# A nanobody against phosphoribosylpyrophosphate synthetase

The target was phosphoribosylpyrophosphate synthetase from *Owenweeksia hongkongensis*, possibly a single domain of it.

Target sequence: MDNQYGTLSEATNALQKKGYELDFTFKPEAIVCKAINKTYEPEDFHIDEFHRFEGMSNPDDMSVVYAVTTIDGNKGMLIDAYGAYSSLSQKMAQKIRMH

Starting nanobody: QVQLQESGGGLVQPGGSLRLSCTASESISSNGAMGWYRQISGKERELVARIYFADGSTDYSDSVKGRFTITRDNTKNTVYLQMNSLKRGDTAVYYCNAKWIRGTKIESIWGQGTQVTVSS

The predicted pose of the binder on its target:
């Protein structure tokens, strides 16, 4: 079990207190932070930790939050709810799988 | 412009060790990363190890975890790859890569490559 939190909200709240304040979103070949208008390829960020949460009524409904630090020192969260992983390029999927 | 100089490759027996070095011609700021990739004959270049300068975080491919260690010496603009318990499958050309921030752009440069051969 990689998850020390009971809910996604508990995990995101704890990560914000650790300094992961930006919001990243997945694109097939990158992650994007709209707030700072930056795009990062798989080699341009590190996943520091992650937490998985299973859906209560359907185990296939999984949410994951990733704590990310970018090459230029920005820290934020990347949330995958409802299977964004399947839309990722091979390099992005490999990046996520390394953790 | 930044240039990378790789060294430390060679011939070694299975179970042996090698240490690769990659020196950048200029200091790369804390907004950067350096790493090692390898190309096994007939295959695409793949990540081996990468170190991110902002916080010292590292990535390793599954095939080298526990055997290889990447470290950085800031005072020499150098990263090292300590390669222990080498296997025949580690035979490849090893390339250093550096990325860093210049203005609004992420710059990237590759070294020339150094051959590592694991054979008895």
């Amino acid at each position: 079990m990689d998850n020390q939190y009971g809910t996604l909200s508990e995990a995101t709240n704890a990560l914000q207190k650790k300094g992961y304040e930006l919001d990243f979103t997945f694109k097939p070949e990158a992650i994007v932070c709209k707030a700072i208008n930056k795009t990062y390829e798989p080699e341009d960020f590190h996943i520091d930790e992650f937490h998985r949460f299973e859906g209560m009524s359907n185990p296939d409904d999984m949410s994951v939050v990733y704590a990310v630090t970018t090459i230029d020192g920005n820290k934020g969260m990347l949330i995958d709810a409802y299977g964004a992983y399947s839309s990722l390029s091979q390099k992005m999927a490999q990046k996520i799988r390394m953790h | 412009q930044v240039q990378l100089q790789e060294s430390g490759g060679g011939l070694v027996q299975p179970g042996g060790s090698l240490r690769l070095s990659c020196t950048a011609s200029e200091s790369i700021s804390s907004n950067g990363a350096m790493g090692w990739y390898r190309q096994i004959s007939g295959k695409e270049r793949e990540l081996v190890a990468r170190i991110y300068f902002a916080d010292g975080s590292t990535d390793y491919s599954d095939s080298v975890k526990g055997r290889f260690t990447i470290t950085r010496d800031n005072t020499k603009n150098t990263v090292y790859l300590q390669m222990n318990s080498l296997k025949r499958g580690d035979t490849a050309v090893y390339y250093c890569n550096a990325k860093w921030i210049r203005g609004t752009k992420i710059e990237s440069i590759w070294g020339q490559g150094t051959q590592v051969t694991v054979s008895s």

The site on the target comprised an acidic stretch from Glu41 to Asp48, including Phe45 and His46, a segment from Thr69 to Gly73, and Lys95, Met98 and His99 near the C terminus. Numbering ran sequentially along each chain.

All structures and binding outcomes were computed, and none was measured. Each trial mutated the parent sequence, meaning the best nanobody so far, which was replaced only when a variant outranked it.

## Trial 1: Tyr52His, Thr58Met, Lys99Tyr, Ile101Val

Taken together, these mutations were predicted to disfavor binding strongly. In the parent sequence, Lys99 of CDR3 formed salt bridges with target Glu41 and Asp44, while Tyr52 of CDR2 rested against target Phe45 and His46. Removing the charge and shrinking the ring may both have hurt, but the variant could not be placed reliably.

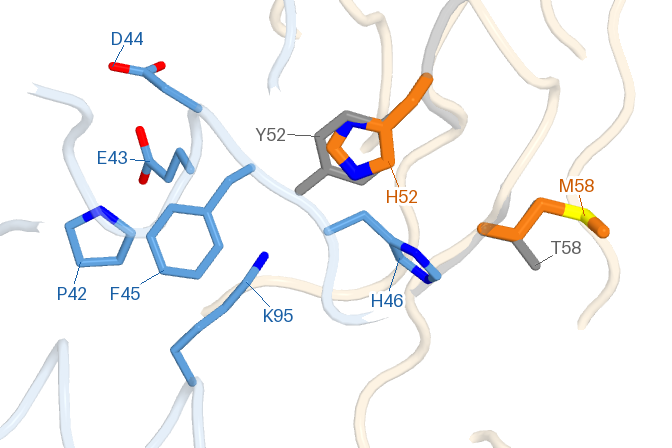
Tyr52His and Thr58Met laid onto the parent's pose, with old side chains gray, new ones orange and target residues, including Phe45 and His46, blue. Each close-up shows one of several predicted models, with close polar atoms joined by dashes; only those that persist from model to model count as bonds in the text.

## Trial 2: Ser30Ile

Once it carried Ser30Ile, the nanobody was expected to bind more loosely. Its Ser30, in CDR1, had only grazed target Ile71. No dependable pose emerged for the isoleucine variant, and so marginal a contact did not explain the loss.

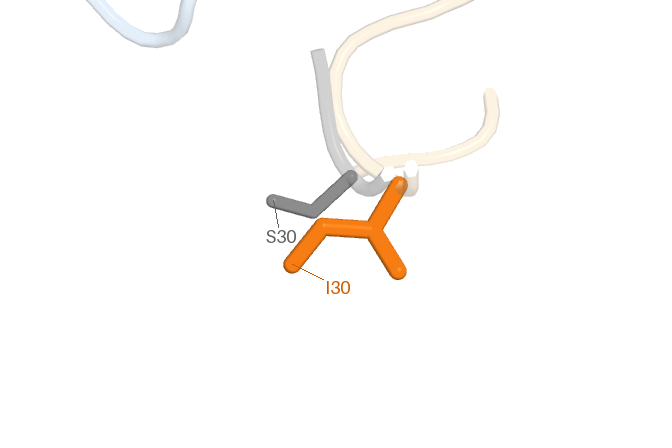
Ser30Ile, with no target residue near enough to draw.

## Trial 3: Ser57Gly

Ser57Gly brought a large predicted improvement and entered the parent sequence. Removing this CDR2 side chain gave up most of its contact with target His46, which now hydrogen-bonded to binder Asp55 instead of Asp59. Asp55 also reached target Thr69, and binder Lys99 met target Ile71, although binder Ile106 left target Asp44. Glycine, which allows backbone angles that other residues resist, may have let the loop settle better.

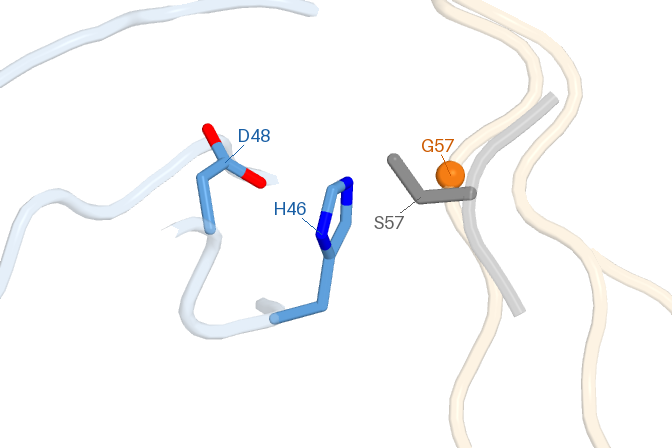
Ser57Gly beside target His46 and Asp48.

## Trial 4: Gly32Ala, Ala54Val

This variant behaved as an improved binder in the predictions, and both mutations were kept. Valine at CDR2 position 54 lay against target Gly73, which alanine had only brushed, while position 32 still skimmed target Ile71. Target Glu43 gained packing from binder Tyr52 but lost polar links to binder Tyr37 and Lys99, and binder Asp55 left target Thr69. Better filling beside Gly73 or a stiffer CDR1 could have supplied the gain.

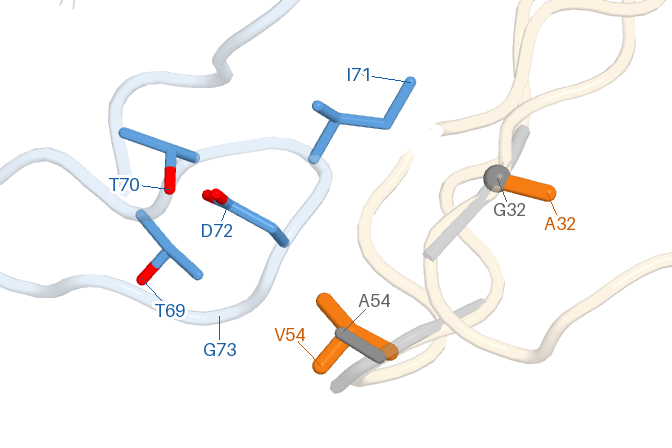
Ala54Val and Gly32Ala beside target Thr69 through Gly73.

## Trial 5: Tyr52Phe, Asp55Asn, Ile101Val, Lys105Pro

The modelled interface was plausibly more stable after these mutations, and all were carried forward. Binder Phe52 gave up tyrosine's hydrogen bonds but lay along target Glu43 through His46. Binder Asn55 hydrogen-bonded to target Asp48 and touched target Thr69, whereas aspartate had set one negative charge near another.

In CDR3, Val101 kept contact with target Asp72 but no longer pressed on Ile71, and position 105 remained without a steady partner. Binder Asp59 and Ile106 regained target His46 and Asp44, respectively. Relief of repulsion was a plausible contributor, though no mutation was tested alone.

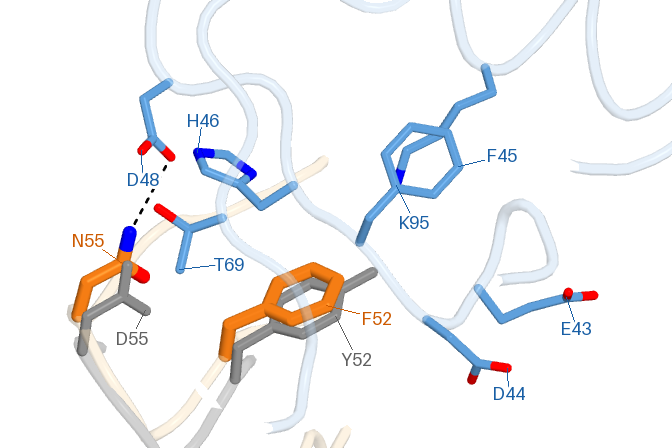
Tyr52Phe and Asp55Asn with target Glu43 through His46, Asp48 and Thr69.

## Trial 6: Phe52Tyr, Val54Ala, Gly57Arg, Ile106Val

With these mutations present, the nanobody's hold was predicted to loosen greatly. Its Tyr52 recovered hydrogen bonds to target Lys95 and the Phe45 backbone, and its Arg57 lay against target His46 and Asp48. However, the shorter Ala54 and Val106 scarcely reached the target, and binder Asp59 lost its bond to His46. The new contacts apparently did not compensate.

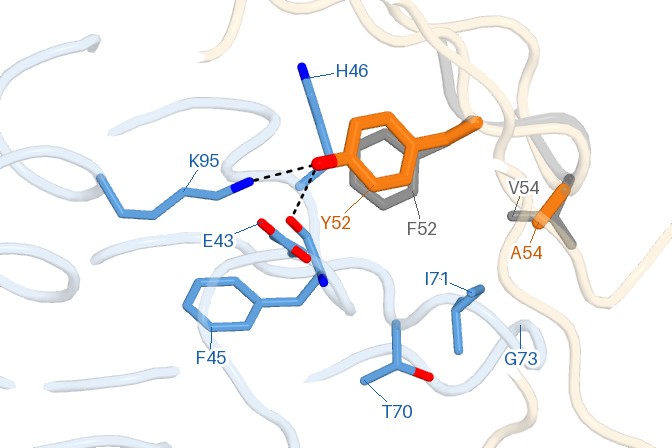
Phe52Tyr and Val54Ala with target Phe45, His46, Gly73 and Lys95.

## Trial 7: Ala33Val, Phe52Leu, Gly57Asn, Ile106Phe

As a set, these mutations appeared in the calculations to disfavor binding heavily, and no credible pose resulted. Binder Ala33 and Ile106 had already fitted against target Ile71, so larger residues may have crowded it. Losing the binder's flat Phe52 ring or flexible Gly57 could also have contributed.

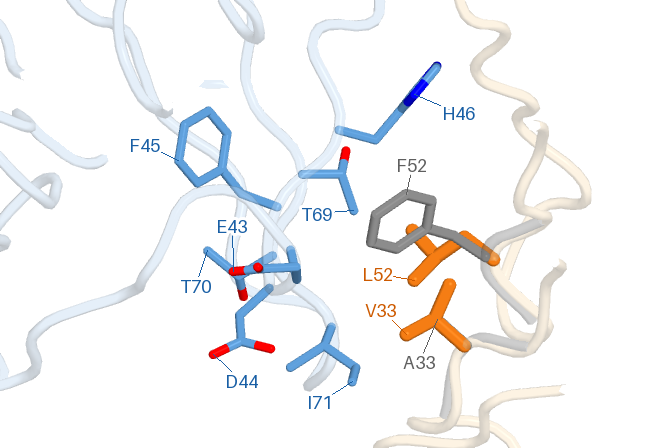
Phe52Leu and Ala33Val laid onto the parent's pose, near target Phe45, His46 and Ile71.

## Trial 8: Val101Thr

With Val101Thr in place, the nanobody was predicted to bind about as before, so the parent sequence kept valine. Threonine has a similar branched shape and preserved the contact with target Asp72, though binder Ile106 slipped from target Ile71. The hydroxyl offered no evident advantage.

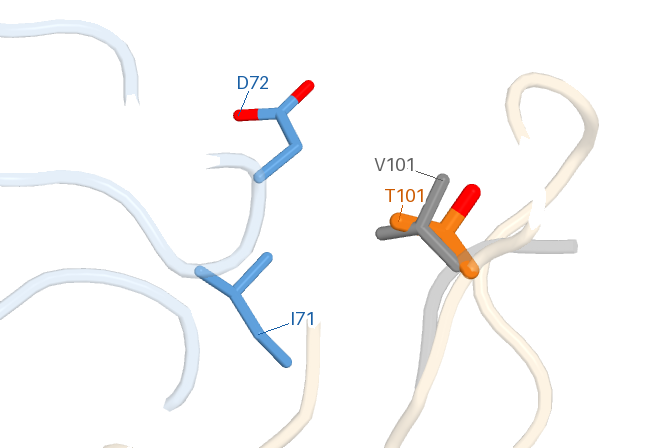
Val101Thr beside target Ile71 and Asp72.

## Trial 9: Phe52Trp

Phe52Trp produced a large predicted impairment. Tryptophan retained target Phe45 and His46 and reached Ile71, but abandoned Glu43 and Asp44. The larger ring probably could not sit as phenylalanine had, suggesting that aromatic character alone was insufficient.

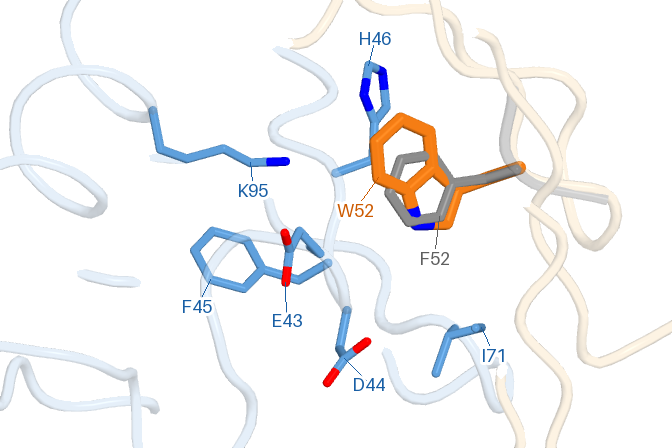
Phe52Trp with target Glu43 through His46 and Ile71.

## Trial 10: Ala33Ser, Arg50Glu

This variant was modelled as a severely compromised binder, with no trustworthy placement. Binder Arg50 had lain against target Glu43 and hydrogen-bonded to its backbone, so glutamate there probably met repulsion. Serine also put a polar group where binder Ala33 had touched the nonpolar target Ile71.

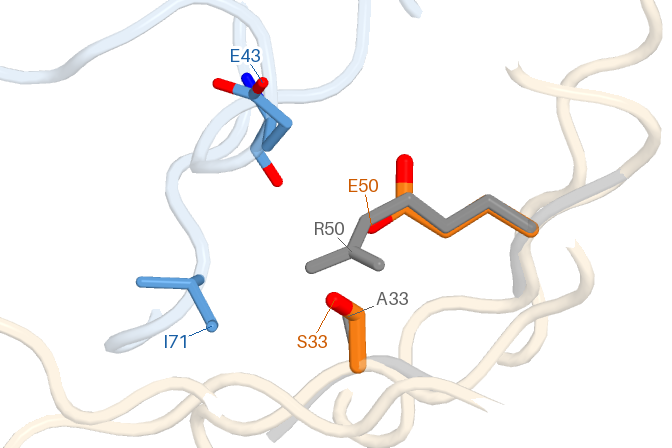
Arg50Glu and Ala33Ser laid onto the parent's pose, near target Glu43 and Ile71.

## Trial 11: Asn31Ser, Phe52Pro, Gly57Arg, Asp59Asn

The computed interface was much less stable after these mutations, and its geometry was uncertain. Binder Asp59 had formed a salt bridge with target Lys95, which neutral asparagine could not reproduce. Proline removed the binder's Phe52 ring and, together with the loss of Gly57, may have distorted CDR2.

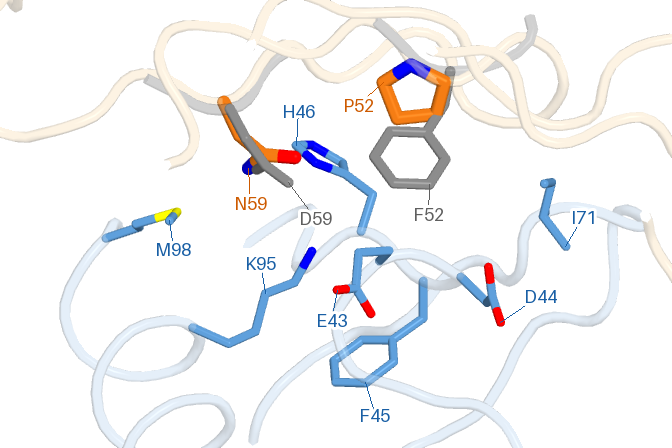
Phe52Pro and Asp59Asn laid onto the parent's pose, near target His46, Lys95 and Met98.

## Trial 12: Asn31Glu, Val54Glu, Gly57Ser, Val101Gly

Given these mutations, the nanobody's grip was expected to slacken sharply, and no convincing pose was found. Binder Asn31 and Val101 had both leaned on target Asp72. The new glutamates probably brought unwelcome charge toward that acidic loop, while glycine at 101 removed a contacting side chain.

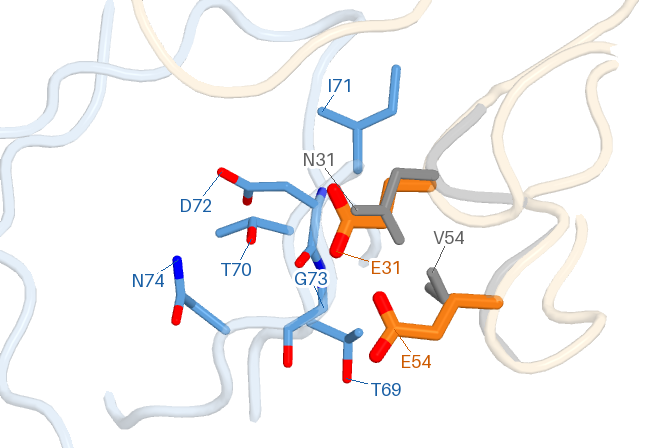
Val54Glu and Asn31Glu laid onto the parent's pose, near target Thr69 through Asn74.

## Trial 13: Ala32Gly, Trp100Tyr

Taken as a pair, these mutations were predicted to disfavor binding. Both original residues had only brushed target Ile71; glycine still did, whereas tyrosine made no lasting contact. Binder Val54 lost its seat on target Gly73, suggesting that one or both positions supported CDR2 indirectly.

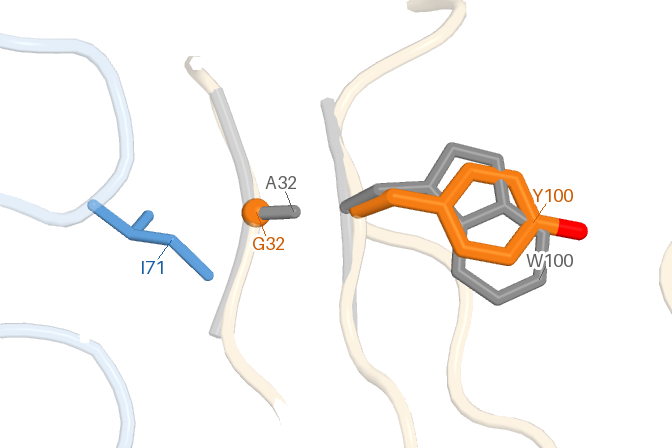
Ala32Gly and Trp100Tyr near target Ile71.

## Trial 14: Phe52Val, Asn55Asp, Gly57Ser, Lys99Asp

Once these mutations were made, the nanobody was predicted to bind far more loosely and could not be positioned with confidence. In the parent's pose, binder Asp99 would have faced target Glu41 and Asp44, and binder Asp55 target Asp48. Repulsion was a likely cause, confounded with the loss of the binder's Phe52 and Gly57.

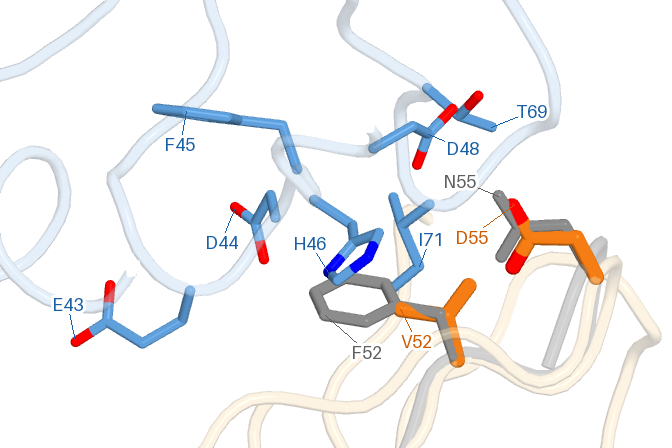
Phe52Val and Asn55Asp laid onto the parent's pose, near target Phe45, His46 and Asp48.

## Trial 15: Val54Leu, Gly57Asp

The prediction for this pair was a major impairment. Although larger than valine, binder Leu54 only grazed target Gly73, while binder Asp57 touched target His46 and approached the like-charged Asp48. Binder Asn55 lost its bond to Asp48, and binder Phe52 traded target Glu43 and Asp44 for Ile71, as tryptophan had. Poor fit and repulsion may have displaced the loop.

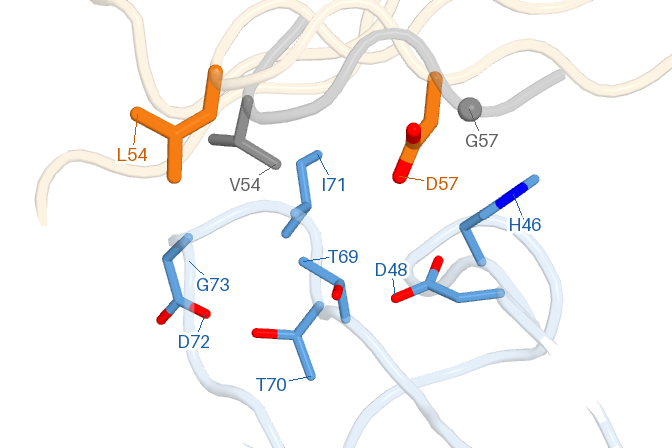
Val54Leu and Gly57Asp with target His46, Asp48 and Gly73.

## Trial 16: Asn31Thr, Ala32Gly, Val54Asn, Val101Ile

This variant behaved as a much poorer binder in the calculations. Its Asn54 hydrogen-bonded to the backbone of target Thr70 and Ile71, and its Ile101 reached Ile71. However, binder Thr31 lost target Asp72, and binder Phe52 and Ile106 lost target Asp44 and Ile71, respectively. The added hydrogen bonds apparently failed to offset the disturbed packing.

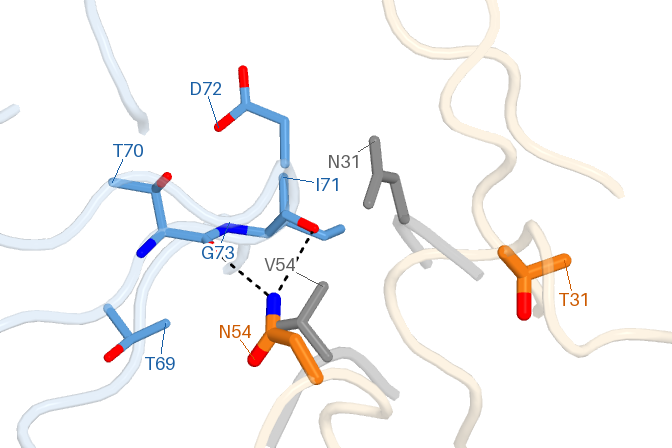
Val54Asn and Asn31Thr beside target Thr69 through Gly73.

## Trial 17: Asn31Asp, Arg50Leu, Asn55Asp, Gly57Ser

With these mutations present, the modelled hold loosened greatly. Binder Leu50 still touched target Glu43 but lacked arginine's hydrogen bond, and binder Asp31 and Asp55 sat near target Asp72 and Asp48. Framework residues Leu47 and Lys65 also released target Met98. A more negative binder probably suited this acidic surface poorly.

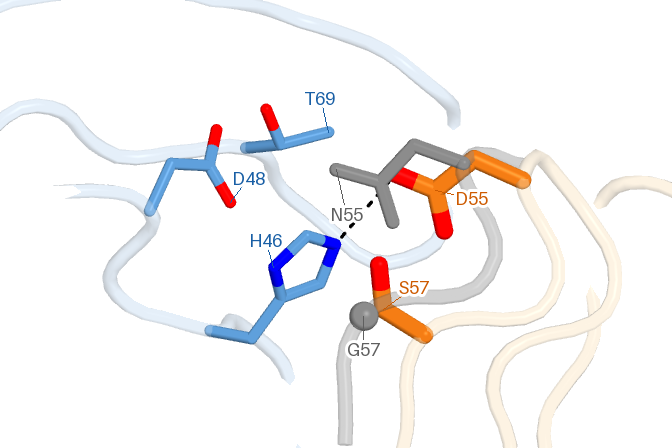
Asn55Asp and Gly57Ser with target His46, Asp48 and Thr69.

## The resulting nanobody

The best design came from trial 5 and was predicted to bind far better than the start. It carried Gly32Ala, Tyr52Phe, Ala54Val, Asp55Asn, Ser57Gly, Ile101Val and Lys105Pro.

Final sequence: QVQLQESGGGLVQPGGSLRLSCTASESISSNAAMGWYRQISGKERELVARIFFVNGGTDYSDSVKGRFTITRDNTKNTVYLQMNSLKRGDTAVYYCNAKWVRGTPIESIWGQGTQVTVSS

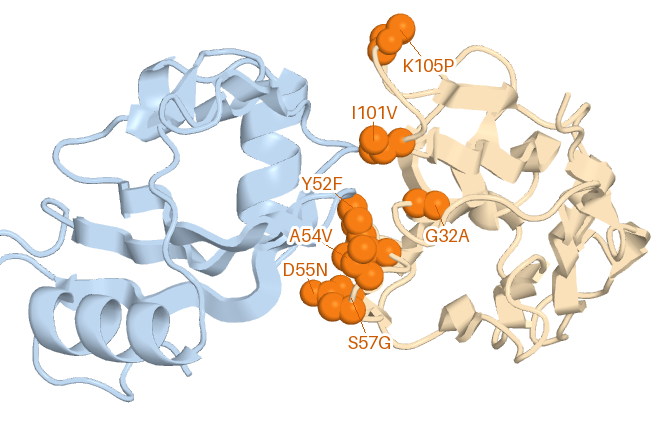
The final complex, with the target pale blue, the binder pale orange and side chains differing from the start as orange spheres.

## What the target asked of a binder

The predictions favored a closely fitted CDR2, with Phe52 along target Glu43 through His46, compact Val54 against target Gly73, neutral Asn55 facing target Asp48, and no side chain at 57. Single mutations supported glycine over serine at 57 and phenylalanine over tryptophan at 52; the other preferences came from combinations.

Around this loop, the favored designs kept complementary charges: binder Arg50 at target Glu43, binder Lys99 at target Glu41 and Asp44, and binder Asp59 at target Lys95. The binder's small Ala33, neutral Asn31 and branched Val101 and Ile106 covered target Ile71 and Asp72, with threonine tolerated at 101, while its framework held target Met98.

The predictions went against variants that added acids near the target's carboxylates, enlarged closely fitted side chains, restored a side chain at binder position 57, or gained hydrogen bonds at the expense of packing.